The target is ribonuclease P protein component 2, an archaeal subunit of the enzyme that trims precursor tRNAs. Its site combines a partly nonpolar helical surface with a neighbouring strand that offers backbone groups for hydrogen bonding.

Target sequence: MKNLLPSLRESNRYVAFELISNNKIDSKEVEKGLEKEILGFFGALELAKSSFKLINFKKDKGIIKVNRKYLSKLKAALTLTNNINNKKIMIKSLATSGILKKAKSRL

The starting design is a helical minibinder of 92 residues: MKIKEKLMKLFKKFPGSPVGDLLIDVAQGDEGVTEKRIKDAVEEFKKLSPKEQKEILEMMDLLLEFRPGMPPKAKKKMLEIKKLFKKYVKNN

The two are predicted to dock like this:
Amino acid sequence: MKNLLPSLRESNRYVAFELISNNKIDSKEVEKGLEKEILGFFGALELAKSSFKLINFKKDKGIIKVNRKYLSKLKAALTLTNNINNKKIMIKSLATSGILKKAKSRL
Amino acid sequence: MKIKEKLMKLFKKFPGSPVGDLLIDVAQGDEGVTEKRIKDAVEEFKKLSPKEQKEILEMMDLLLEFRPGMPPKAKKKMLEIKKLFKKYVKNN
Repeated sequence: MKNLLPSLRESNRYVAFELISNNKIDSKEVEKGLEKEILGFFGALELAKSSFKLINFKKDKGIIKVNRKYLSKLKAALTLTNNINNKKIMIKSLATSGILKKAKSRL
Repeated sequence: MKIKEKLMKLFKKFPGSPVGDLLIDVAQGDEGVTEKRIKDAVEEFKKLSPKEQKEILEMMDLLLEFRPGMPPKAKKKMLEIKKLFKKYVKNN
């Protein structure tokens, strides 16, 4: 049996982003804060299906992994995320790619 | 608070559409916003109902209010797209 089109099943997308804030926010704060905001936008079932994961966060930049089917919802949730731990923030999208290495190159 | 809730409802109504995706990418400052994407979004906007067109224009206004720290280039692009959309607004 030949491989079916992987992109039609569990294809991942990687969003490179920059967090813009007047305050330093560490990786664990960012992960928990983003998950909280995305949970509020998606709901628990959709969040679980999305395979959301913060892969990397350094120097106010990072990579979010998500299933291709949830990319639009993720970007909407990121746009609505204006606060983490009562610190005002803004998330700027830098690039989106189906390949982790390519998204990392845009940091 | 009410702006975020209104945006949330509007975003859930238009996910994955050329118009909705374009506006979110512009608001995020994504430099991959091409003239072709804008043209495709305008063609979709023309096909929307008058109610949907008003909702898209409202979404743009709410994004500008909600993200005042939006990069100057992104803000300018959002306003340019709004002007293009307004040319095709239907009554009803």

All structures and outcomes described here are computed predictions, with no experiment behind them. Each design mutates the template, meaning the best design so far.

What does D30→A do in a binder loop? It gives a better predicted binder, which becomes the template. D30 only grazes target K75 and S93, and alanine makes no lasting contact. However, binder E31 now rests against target L94 and A95, and binder R67 against target T79, so the benefit may be indirect.

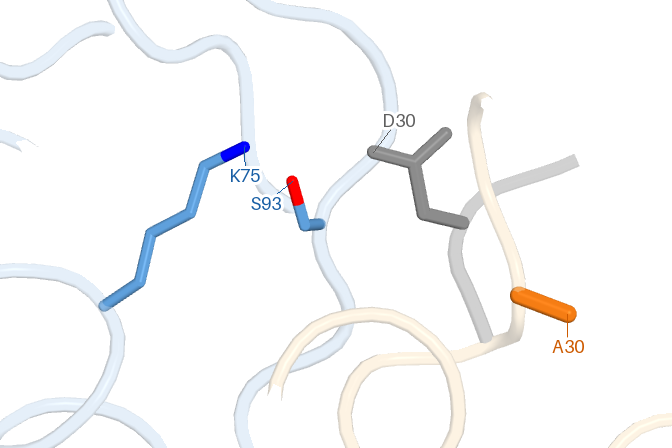
D30→A is shown with the old side chain in gray, the new one in orange, and target K75 and S93 in blue. Here and below, any dashes link polar atoms that lie close in one sampled model; the description keeps to bonds found in a majority of the models.

How does L7→M fare in the binder's first helix? The design is a poorer predicted binder. Either side chain meets target L80, but binder K4 and M8 lose their packing there, and binder F11 leaves target T79. Branched leucine may support its neighbours better than flexible methionine.

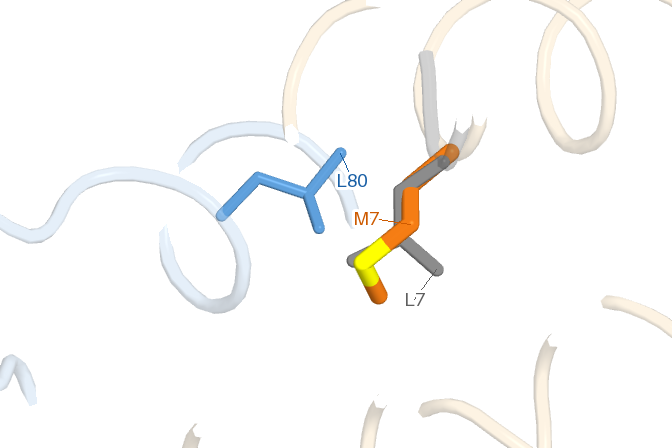
L7→M is shown beside target L80.

What follows from I24→V in the second helix? A poorer predicted binder results. The shorter valine still touches target K75 and A76, but binder Q28 shifts a hydrogen bond from the backbone of target I91 to that of K75, and binder E31 leaves target L94 and A95. Removing a methyl group seems to disturb the fit along the strand.

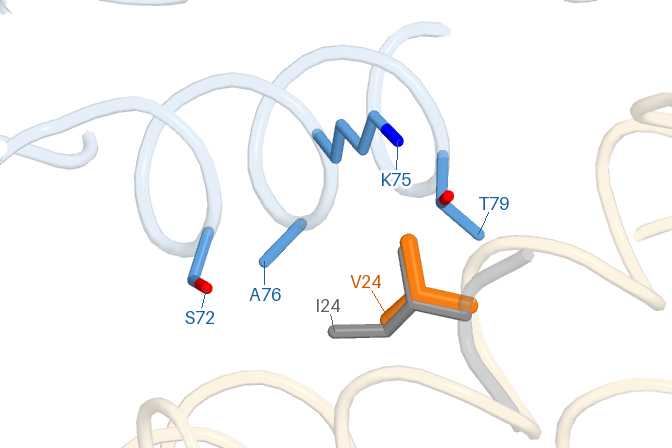
I24→V appears among target S72, K75, A76 and T79.

And F11→G, in the first helix? This is about as good a predicted binder as the template, which stays. The ring covers target F41, A76, T79 and L80, a patch glycine hardly reaches, and binder K4 also loses its salt bridge to target E37. New contacts may compensate: binder P15 meets target S72 and K73, and binder I24 meets target T79.

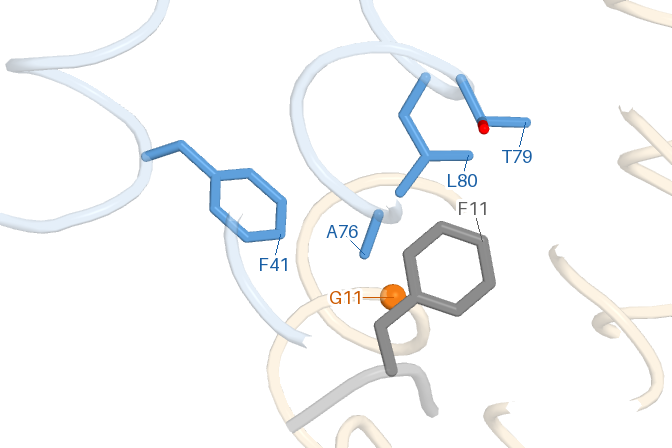
F11→G is drawn with target F41, A76, T79 and L80.

What happens with E31→D + F66→W, in a loop and the fourth helix? The pair makes a poorer predicted binder. Aspartate trades packing against target L94 and A95 for a salt bridge to R106. Tryptophan keeps phenylalanine's contacts with target L80 and N82 and adds a hydrogen bond to the T79 backbone. Neither mutation can be blamed separately.

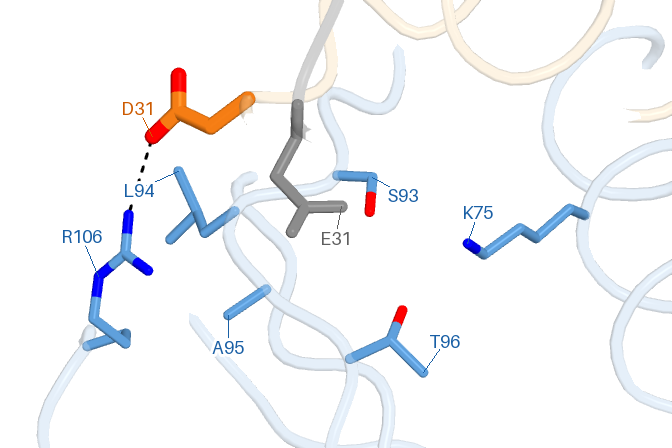
E31→D is shown near target L94, A95 and R106.

Where does K4→H + M8→S, both in the first helix, lead? It leads to a far poorer predicted binder. Histidine loses lysine's salt bridge to target E37 and most of its contact with L80, while serine scarcely reaches target F41 and L80, which methionine covers. Lost charge pairing and lost nonpolar contact could both contribute.

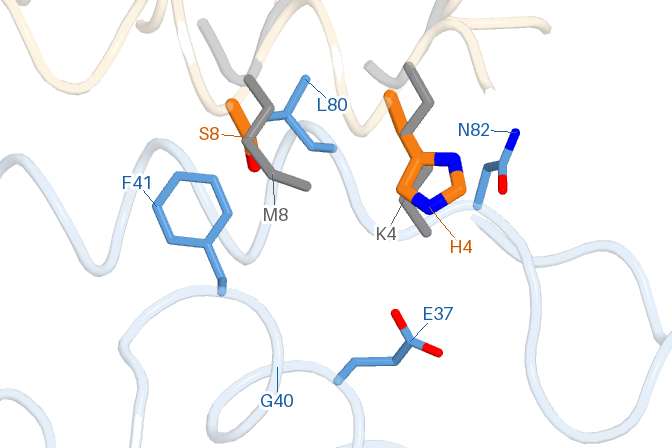
K4→H + M8→S appears with target E37, F41 and L80.

What about L63→F + G69→E, in the fourth helix and the following loop? This design is a poorer predicted binder. Phenylalanine lies against target T79, which leucine only brushes, while glutamate, like glycine, stays at the fringe near target M90. Binder F11 loses target T79 and binder Q28 its bond to target I91. Crowding is possible, but the cause is not isolated.

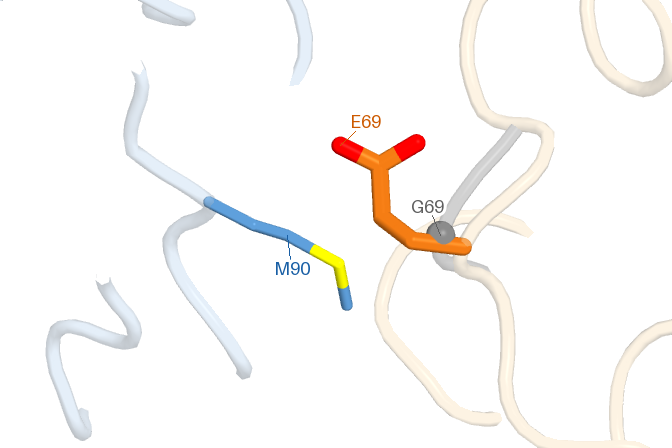
G69→E is drawn beside target M90.

How does F11→Q + D25→K turn out, across the first and second helices? It is a far poorer predicted binder, and it cannot be placed reliably on the target. The mutations remove the ring from the target's nonpolar patch and reverse the charge that pairs with target K75. Repulsion is plausible, though there are no dependable new contacts to examine.

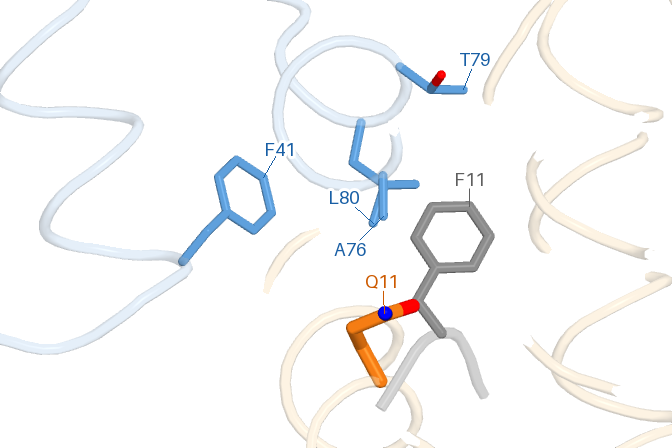
F11→Q is shown with target F41, A76, T79 and L80.

What comes of K4→E + F66→Y, in the first and fourth helices? The result is a far poorer predicted binder. Glutamate cannot keep lysine's salt bridge to target E37 and only skims L80. Tyrosine retains the ring's packing against target L80 and N82, adding hydrogen bonds to N82 and the L80 backbone.

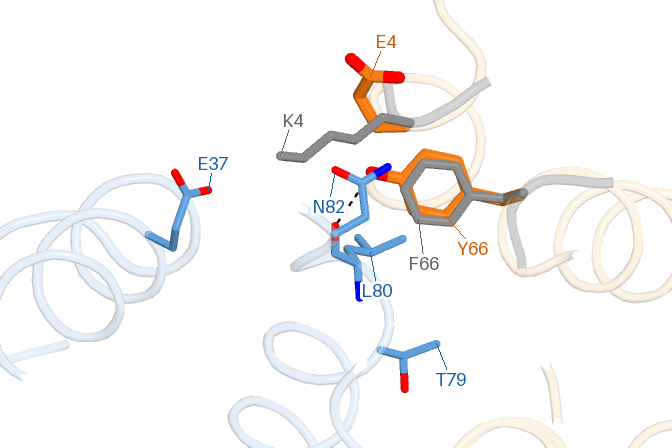
K4→E + F66→Y appears with target E37, L80 and N82.

What does F66→Y do alone? It yields a comparable predicted binder, and the template stays. Tyrosine makes the same extra hydrogen bonds without evident benefit, perhaps because they merely replace bonds to water. This points to K4→E as the damaging half of the previous pair, probably because it puts a negative charge near target E37.

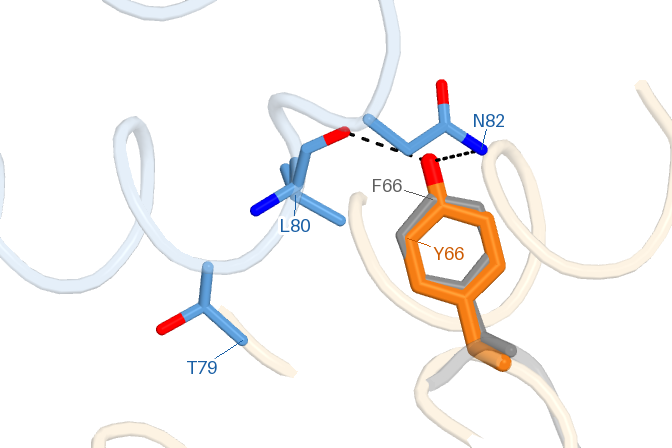
F66→Y is drawn with target T79, L80 and N82.

How about R67→K, in the loop after the fourth helix? Lysine makes a poorer predicted binder. It still touches target M90 but loses arginine's packing against T79 and its hydrogen bonds to the target backbone at T79 and I91. With charge unchanged, arginine's reach and branched hydrogen-bonding tip appear to matter.

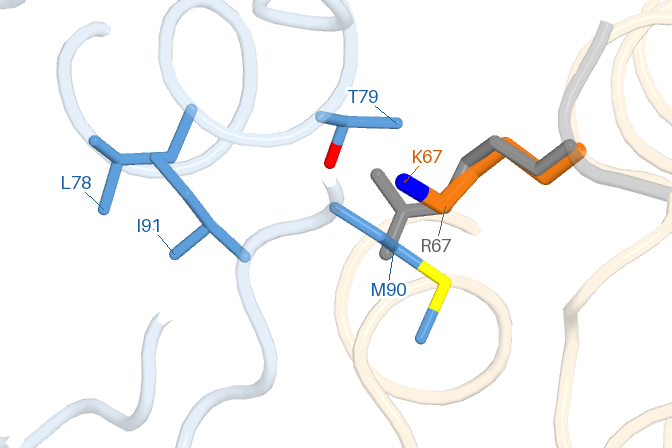
R67→K is shown near target T79, M90 and I91.

What is the effect of P15→V, in the loop after the first helix? The design is a far better predicted binder and becomes the template, with D30→A retained. Proline has no stable contact, whereas valine settles against target S72 and K73. Binder K4 also gains a hydrogen bond to the backbone of target L80. Valine may fill a gap while freeing the backbone from proline's ring.

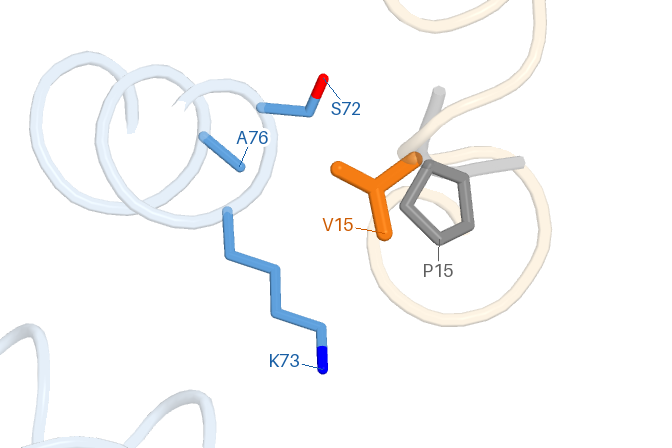
P15→V appears beside target S72, K73 and A76.

How does I24→L fare in the second helix? It is a poorer predicted binder. Leucine keeps isoleucine's contacts with target K75 and A76 and adds T79, so contacts alone do not explain the decline. Since valine also does worse, isoleucine's particular size and shape may suit this spot.

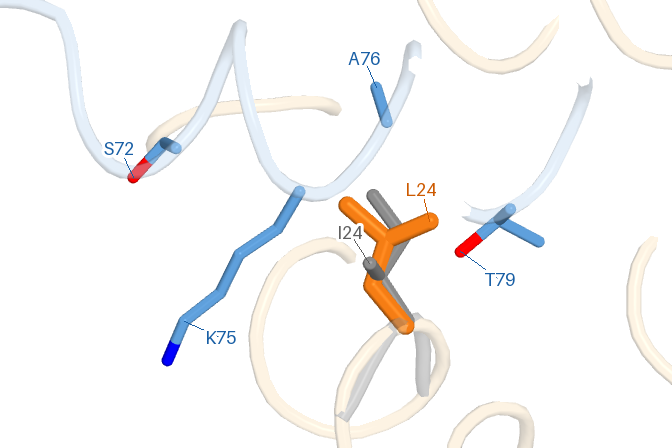
I24→L is drawn among target S72, K75, A76 and T79.

What if the first helix carries F11→D? A poorer predicted binder emerges. Aspartate hardly reaches the patch the ring covers, and binder K4, K12 and V15 lose packing against target L80, F41 and K73, respectively. Glycine is tolerated on the earlier template, so the cost may lie in placing a charge beside nonpolar surface.

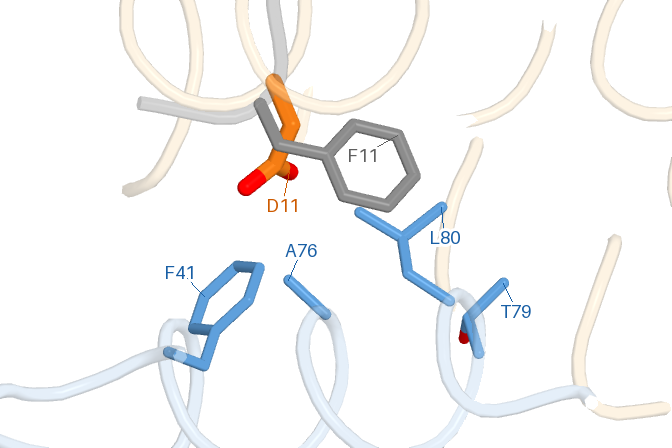
F11→D is shown with target F41, A76, T79 and L80.

And V15→I, in the loop after that helix? This makes a poorer predicted binder. Isoleucine touches target S72 and K73 as valine does, and also reaches A76. The contacts show no clear cause, although the space may suit valine's smaller size.

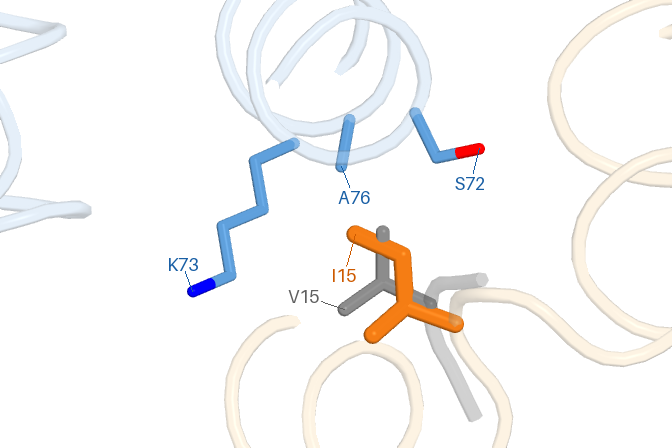
V15→I appears with target S72, K73 and A76.

What does L7→R bring to the first helix? It produces a poorer predicted binder. Arginine gives up leucine's contact with target L80 without finding another partner, and binder K4 and M8 lose their hold on L80 too. As with methionine, replacing leucine seems to unsettle its neighbours.

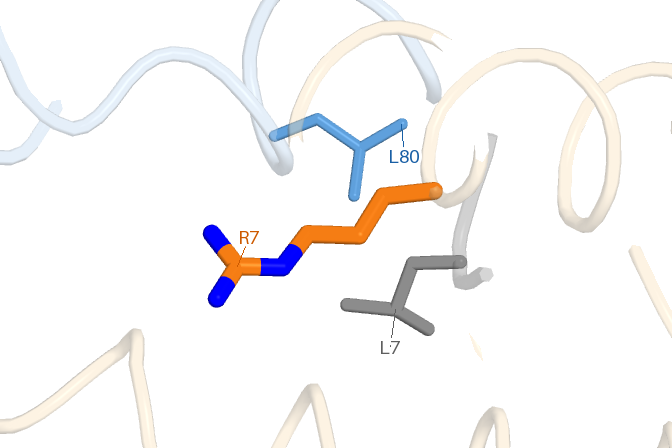
L7→R is drawn beside target L80.

What happens with Q28→L + R37→Q, in the second and third helices? The pair is a better predicted binder and becomes the template. Leucine forfeits glutamine's hydrogen bond to target T79 but nestles against K75, L78, T79 and S93, keeping the bond between its backbone and that of S93. Binder position 37 has no persistent target contact before or after. Leucine's nonpolar fit is a plausible explanation, though neither mutation is tested alone.

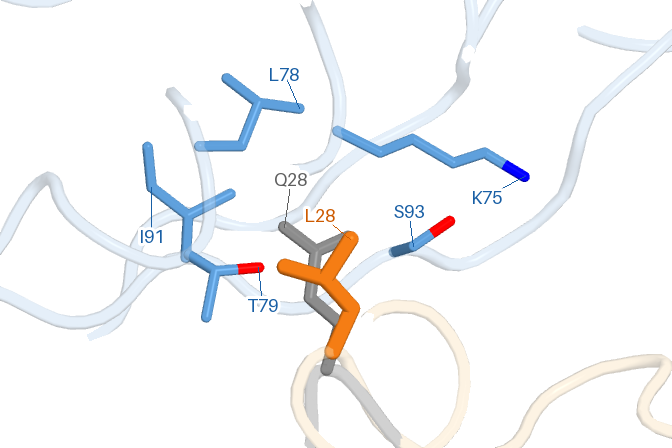
Q28→L is shown among target K75, L78, T79, I91 and S93.

The best design overall carries P15→V + Q28→L + D30→A + R37→Q. It is a far better predicted binder than the starting design, and its interface is modelled with confidence.

Final sequence: MKIKEKLMKLFKKFVGSPVGDLLIDVALGAEGVTEKQIKDAVEEFKKLSPKEQKEILEMMDLLLEFRPGMPPKAKKKMLEIKKLFKKYVKNN

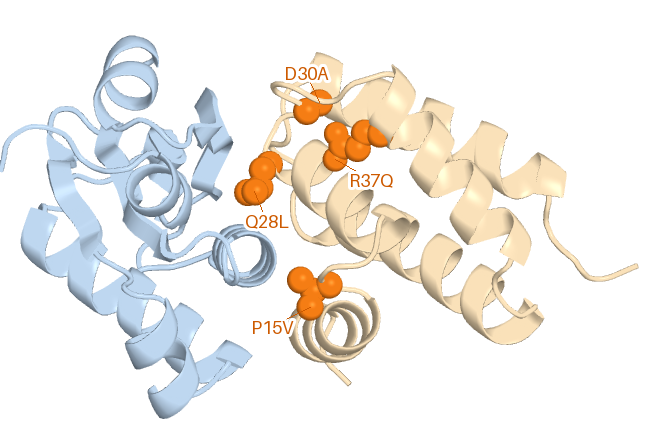
The final complex shows the target in pale blue and the binder in pale orange, with the side chains changed from the start as orange spheres.

Against this target, the predictions favor closely fitted nonpolar side chains bordered by specific polar ones. On the binder, that means valine at 15 against target S72 and K73, isoleucine at 24 against target K75 and A76, and leucine at 7 against target L80. Binder M8, F11 and F66 also surround target L80, although glycine at 11 and tyrosine at 66 are each tolerated. Near the target strand, alanine is preferred to aspartate at binder position 30, and leucine at 28 is favored when accompanied by glutamine at 37.

The favored polar residues are binder K4, paired with target E37, and binder R67, bonded to the target backbone. Binder D21, D25 and E31 also meet target S72, K75 and R106, respectively, though none is tested alone. The predictions argue against a negative charge at binder position 4 or 11, arginine at 7, and even conservative swaps away from L7, V15, I24 and R67. An added contact or hydrogen bond does not by itself make a better predicted binder.